# Side-chain replacements in a minibinder against an Acinetobacter isomerase

The target was 5-carboxymethyl-2-hydroxymuconate isomerase from Acinetobacter.

Target sequence: MPQMIVEYSDNIRNLQKQQLLLDLNQALFATGLVDYPKNIKSRIRENHDFLIGFGEDAQAYIHVHIYILTGRNAAEKKQIADALSDALTAFKAYQAKDVEIQLCVELTEMPLQDYRKVSIRF

Starting minibinder, 87 residues: MDDFEREYRDLMERIGREIEREGPAALRRRAAREVLVRERGDYRITLFYQYRDGYLYFYLIRLHIRRDRVQDYYEFRYRDGRLERLN

Backbone model:
Amino acid sequence: MPQMIVEYSDNIRNLQKQQLLLDLNQALFATGLVDYPKNIKSRIRENHDFLIGFGEDAQAYIHVHIYILTGRNAAEKKQIADALSDALTAFKAYQAKDVEIQLCVELTEMPLQDYRKVSIRF
Amino acid sequence: MDDFEREYRDLMERIGREIEREGPAALRRRAAREVLVRERGDYRITLFYQYRDGYLYFYLIRLHIRRDRVQDYYEFRYRDGRLERLN
Repeated sequence: MPQMIVEYSDNIRNLQKQQLLLDLNQALFATGLVDYPKNIKSRIRENHDFLIGFGEDAQAYIHVHIYILTGRNAAEKKQIADALSDALTAFKAYQAKDVEIQLCVELTEMPLQDYRKVSIRF
Repeated sequence: MDDFEREYRDLMERIGREIEREGPAALRRRAAREVLVRERGDYRITLFYQYRDGYLYFYLIRLHIRRDRVQDYYEFRYRDGRLERLN
């Protein structure tokens, strides 16, 4: 762990997915709060079926869910959320016309007893 | 060693010497705050580092911009003038 799930509305076009995921992973790692880069597992999904409010046509989102194990204090969690928010805000490699884009970062803690990871080699 | 790795090896060694000369507190501050990004032709190159367990770790990444693909990723560790590739 950490885990990142990124979702965005499909009225954002040509979003460069690998660049965004790399920028987010680097921003997270730069906090110094993650020991190994390979433990960061990130994925991104385009949402085709979305509704913002009651159907406002000029709305879009890019939403980052970051999941971490418990054990960090409030200042460390703020540092992570801010680093991801700053990286998301700076990322411009997409096309969106005449929309307000809501850029969201959400942090969730997971208890260690609820997490299982086994590494295998093939 | 390919040409990409060789080109950045001198940079990583210079950074390592500078950080070790500055001492432990500067080492922690600098490693947490510096990300070097360079665009060159079709590539974006990122180099960043972390101080951990008495070593300075370097992470070197080459992303192909138009293909939107991480093409190369290398890890190194540095201490006392020695830069060692880990992968």

The target site comprised helical residues K17, Q18, Q19, L22, D23, Q26, F29, A30 and P37, and loop residues Q16, G32, V34, D35 and Y36. All structures and binding effects were computed, and none was tested experimentally.

Each round modified the reference, meaning the best design so far, initially the starting minibinder.

## Round 1

With D to N at position 68 installed, the binder was predicted to be far inferior. On binder strand 4, D68 had hydrogen-bonded to the backbone of target K17, Q18 and Q19. The variant could not be placed reliably despite asparagine's similar size, suggesting that the carboxylate mattered.

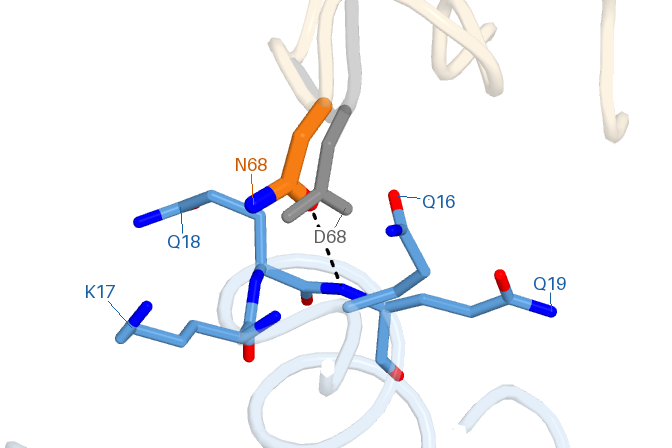
D to N at position 68, with the old side chain gray, the new one orange, and target Q16–Q19 blue. Each close-up shows one of several predicted models, with close polar atoms joined by dashes; the text goes by what most predictions agree on, which may be fewer bonds.

## Round 2

With R to L at position 52, I to Q at 65 and R to Q at 69, predicted binding was weaker than the reference's. Positions 52 and 65 lost hydrogen bonds to target D35 and Q19, respectively, while 69 remained marginal. Either loss could have contributed.

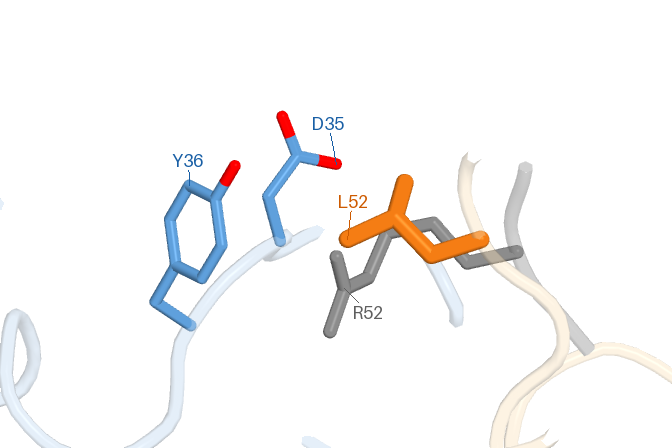
R to L at position 52, beside target D35 and Y36.

## Round 3

L to Q at position 63 gave a large predicted regression. The strand 3 leucine had rested against target Q19 and L22, and no dependable binding mode remained. A polar amide probably suited this partly hydrophobic patch poorly.

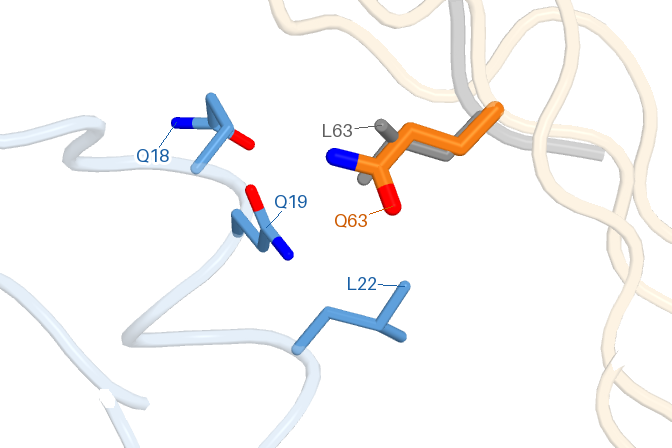
L to Q at position 63, beside target Q18, Q19 and L22.

## Round 4

Installing D to S at position 68 produced a far inferior binder in the model. Its placement became uncertain, plausibly because short, neutral serine could not reproduce aspartate's bonds to the target backbone.

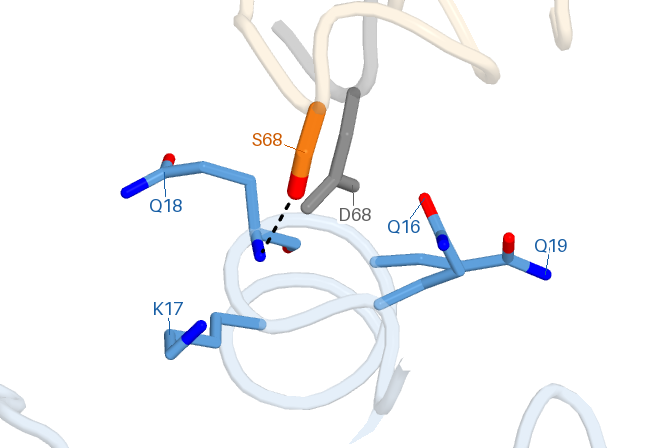
D to S at position 68, beside target Q16–Q19.

## Round 5

With E to R at position 18, E to Y at 20 and D to N at 68, expected binding was much weaker. No convincing complex emerged. Binder positions 18 and 20, on helix 1, had lacked steady target contacts, and the asparagine alone had produced a similar outcome.

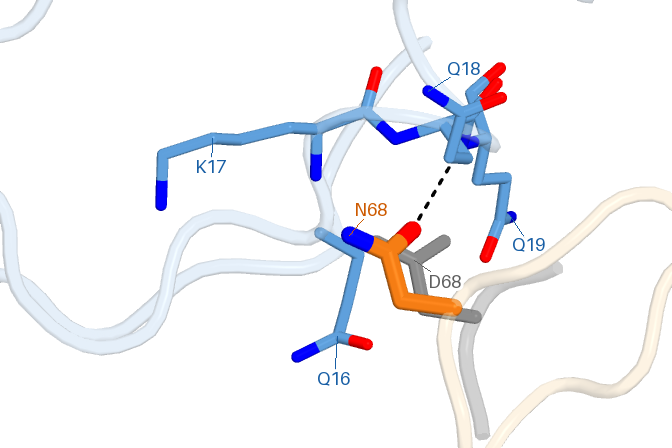
D to N at position 68, beside target Q16–Q19.

## Round 6

R to Y at position 52, Y to H at 59 and D to T at 68 gave a large computed regression. The original residues had touched target Y36, F29 and Q18, respectively, among others, but the variant had no reliable orientation. Losing the aspartate was a plausible cause, though not isolated here.

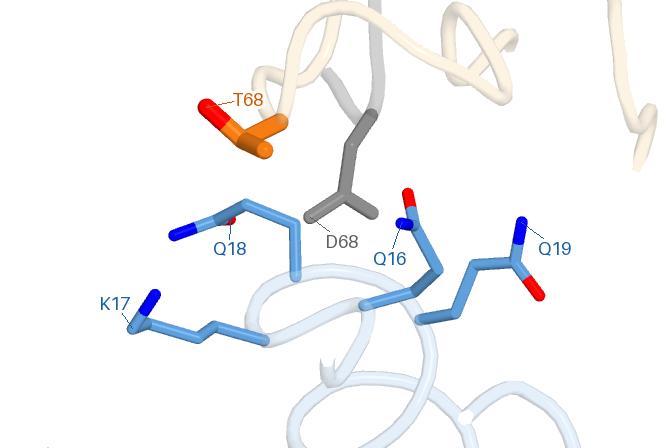
D to T at position 68, beside target Q16–Q19.

## Round 7

With L to F at position 63 installed, the binder was predicted to be far superior and became the reference. Phenylalanine kept the contacts with target Q19 and L22 and added Q18, suggesting that the broader ring covered this helical surface better. Elsewhere, binder R33 gained contacts with target F29 and V34, while binder I61 lost its packing against target L22.

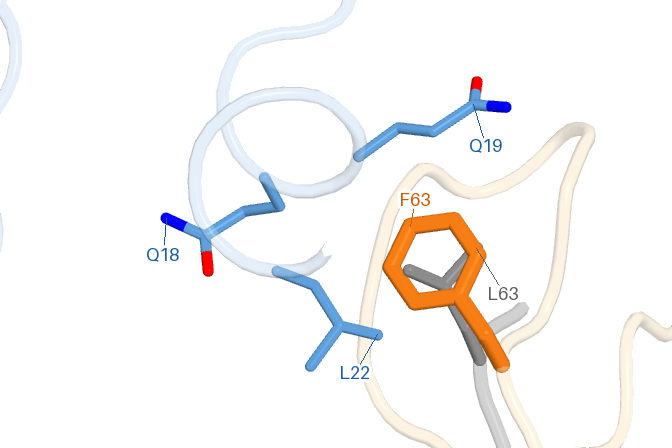
L to F at position 63, beside target Q18, Q19 and L22.

## Round 8

With R to T at position 33, R to Q at 52 and R to H at 66, modelled binding was weaker. On strand 1, threonine lost arginine's hydrogen bonds to the backbone of target F29 and V34, possibly for lack of reach. Position 52 still touched target Y36 and 66 remained uninvolved, but the individual effects were unresolved.

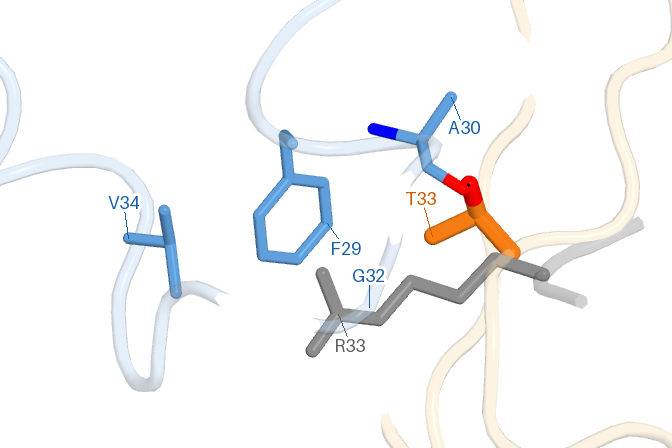
R to T at position 33, beside target F29, A30, G32 and V34.

## Round 9

E to M at position 34 was a predicted improvement and was carried forward. Neither residue contacted the target steadily from this strand 1 position, so the benefit may have been indirect. Binder A32 gained packing against target F29 as binder R33 lost contacts with target F29 and G32, an exchange that did not clearly explain the result.

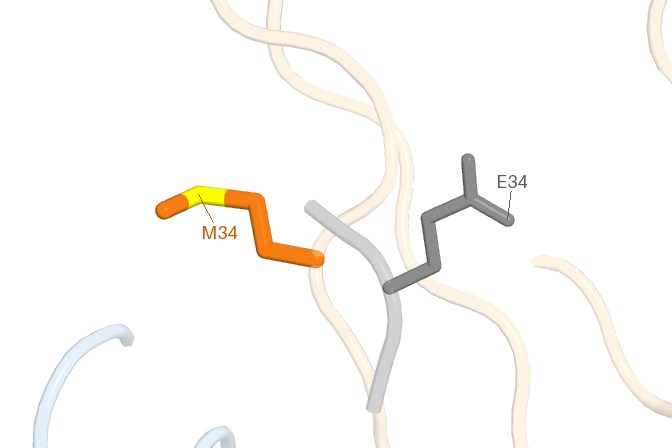
E to M at position 34, with no target residue close enough to draw.

## Round 10

Installing A to F at position 32 yielded an inferior binder in the model. Alanine had lain against target F29, whereas phenylalanine met target G32 instead, perhaps being too bulky for the original space.

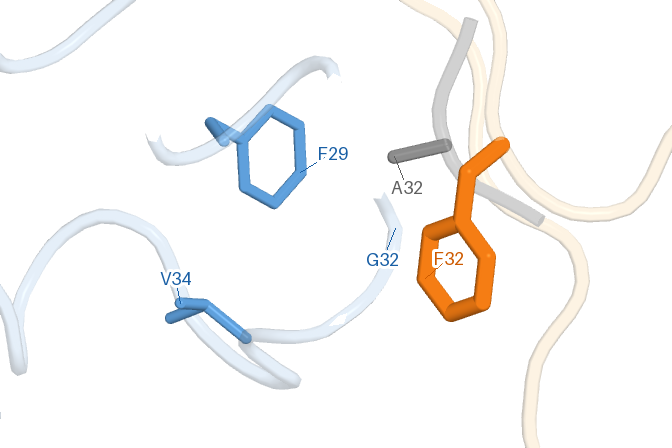
A to F at position 32, beside target F29, G32 and V34.

## Round 11

With E to Q at position 39 in place, predicted binding was about the same, and the reference was retained. Neither side chain engaged the target steadily, consistent with this strand 1 charge mattering little.

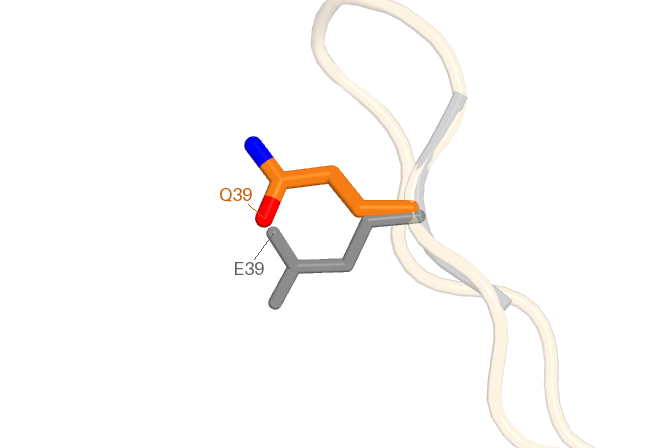
E to Q at position 39, with no target residue close enough to draw.

## Round 12

F to I at position 48, I to N at 61 and R to H at 69 caused a large computed regression. Position 48, on strand 2, kept target Q26 and F29 but lost A30, while the other two stayed peripheral. Hydrogen bonds from binder T46 and Q50 also disappeared, suggesting a wider disturbance of the sheet's fit.

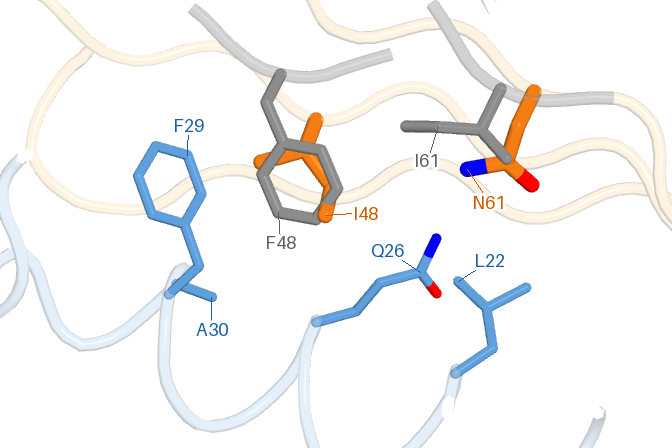
F to I at position 48 and I to N at 61, beside target L22, Q26, F29 and A30.

## Round 13

With A to T at position 32, F to W at 48 and Y to M at 59, the binder was predicted to be far inferior. Threonine still touched target F29 and tryptophan added a hydrogen bond to target Q26, but methionine lost target P37. Binder T46 and V70 also lost packing, so the new bond apparently could not offset a poorer fit.

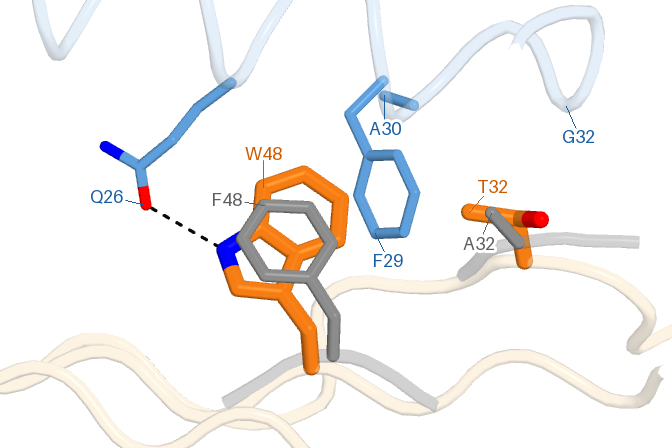
F to W at position 48 and A to T at 32, beside target Q26, F29, A30 and G32.

## Round 14

With Q to I at position 50 in place, expected binding was weaker. This strand 2 position still touched target F29 but lost its hydrogen bonds to the backbone of target V34 and D35. That loop evidently favored a hydrogen-bond donor, which isoleucine's side chain lacks.

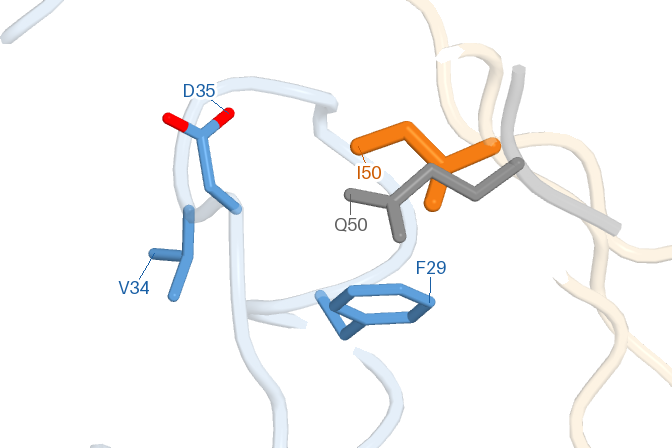
Q to I at position 50, beside target F29, V34 and D35.

## Round 15

D to N at position 68, now in the updated reference, was a predicted regression. Asparagine retained the backbone hydrogen bond to target Q19 but lost those to K17 and Q18. Aspartate probably served better because both its oxygens can accept bonds from the exposed NH groups at a helix's start. The penalty was milder than in round 1, perhaps because the improved interface held the binder in place.

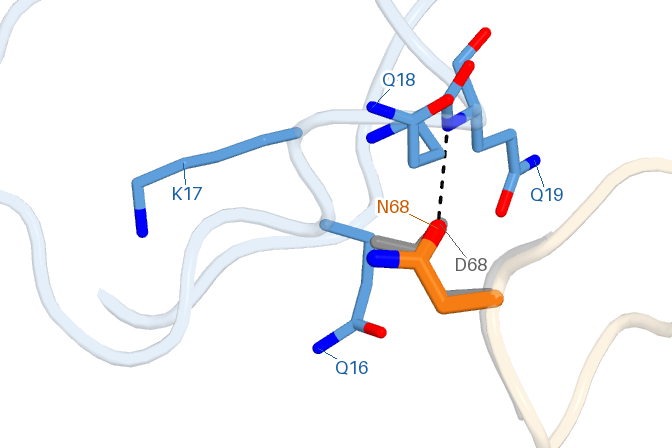
D to N at position 68, beside target Q16–Q19.

## Round 16

Installing A to Y at position 32, R to Y at 44 and F to L at 63 gave a far inferior binder in the model. No trustworthy arrangement emerged. Added bulk near target F29, removal of the salt bridge to target D23 and reversal of round 7 could each have contributed.

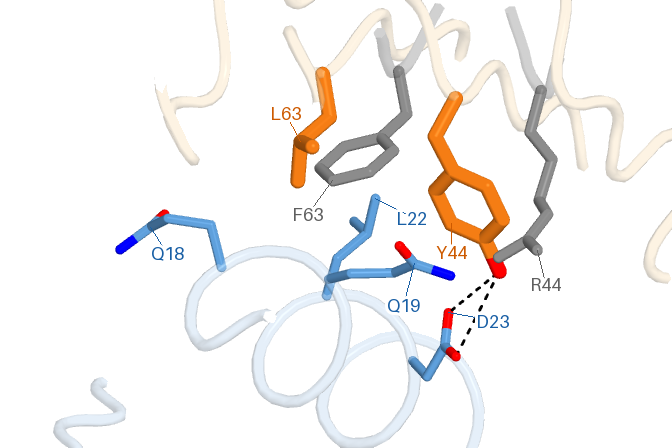
F to L at position 63 and R to Y at 44, beside target Q18, Q19, L22 and D23.

## Round 17

With T to S at position 46, F to L at 48 and Q to K at 50, predicted binding was stronger, and all three were carried forward. Serine kept the hydrogen bond to target Q26, and packing at position 48 narrowed to that same residue. Lysine stayed against target F29, hydrogen-bonded to the G32 backbone and formed a salt bridge with D35. Binder A32 shifted to target A30, and binder M34 reached target Q26. The charge pair plausibly helped, but no replacement was tested alone.

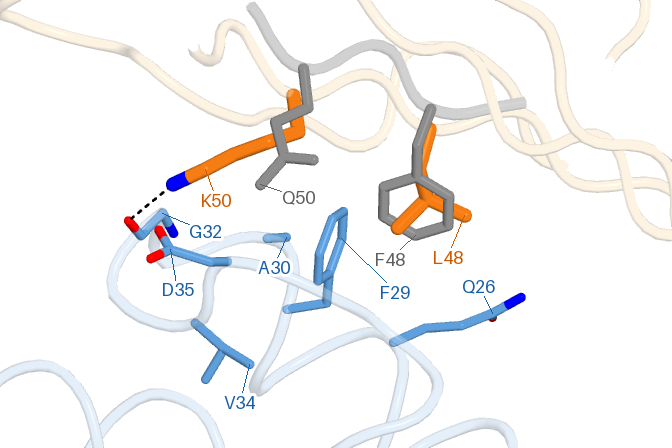
Q to K at position 50 and F to L at 48, beside target Q26, F29, G32 and D35.

## Round 18

A to V at position 32, L to I at 48 and K to Y at 50 produced a large computed regression. Valine lost target A30, and tyrosine lost the bonds to target G32 and D35. New contacts from binder I48 and R33 to target F29 apparently did not compensate.

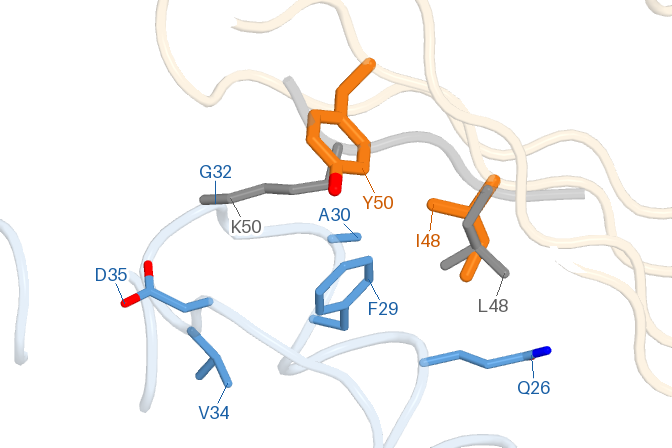
K to Y at position 50 and L to I at 48, beside target Q26, F29, G32 and D35.

## Round 19

With R to Q at position 69 installed, the binder was predicted to be equivalent, and the reference stood. Both residues only grazed target Q18 from strand 4, which probably explained the tolerance.

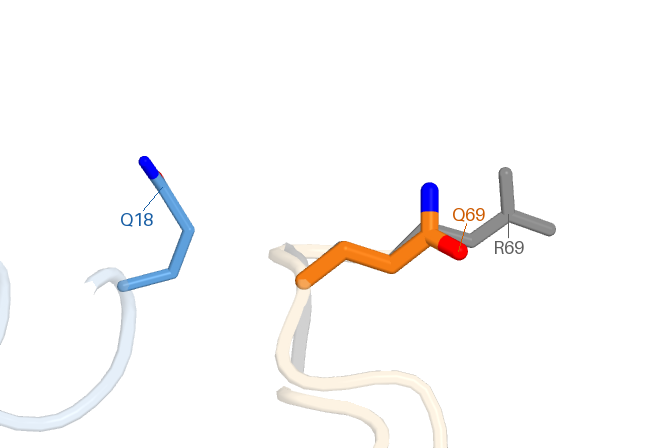
R to Q at position 69, beside target Q18.

## Final design and target preferences

The best design came from round 17 and carried F63, M34, S46, L48 and K50. It was predicted to bind far better than the starting minibinder, with a confidently modelled interface.

Final sequence: MDDFEREYRDLMERIGREIEREGPAALRRRAARMVLVRERGDYRISLLYKYRDGYLYFYLIRFHIRRDRVQDYYEFRYRDGRLERLN

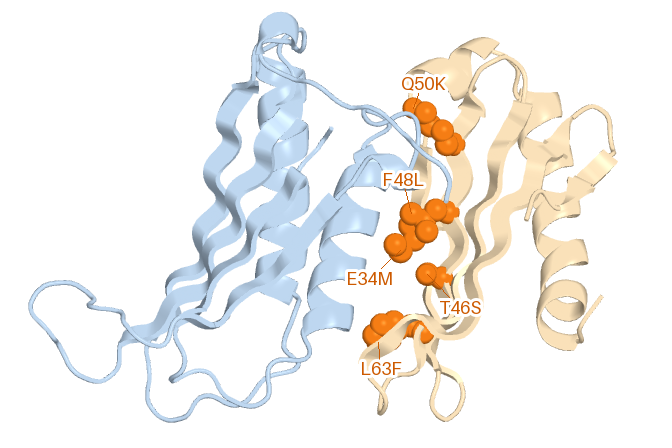
The final complex, with the target pale blue, the binder pale orange and side chains differing from the start as orange spheres.

The predictions most clearly favored aspartate at binder position 68, against the backbone of target K17–Q19, and phenylalanine at 63, across target Q18, Q19 and L22. They also favored methionine at 34, small alanine at 32 and a flexible hydrogen-bond donor at 50. The best combination set lysine there against target D35, with serine at 46 and leucine at 48 meeting target Q26. It retained binder R44 against target D23, binder R52 against target D35 and Y36, and binder Y59 against target F29 and P37, although none was varied alone.

The predictions disfavored neutral substitutes at 68, glutamine at 63, a bulky ring at 32 and a nonpolar side chain at 50. Isoleucine and tryptophan at 48 also appeared in much poorer designs, but only alongside other replacements.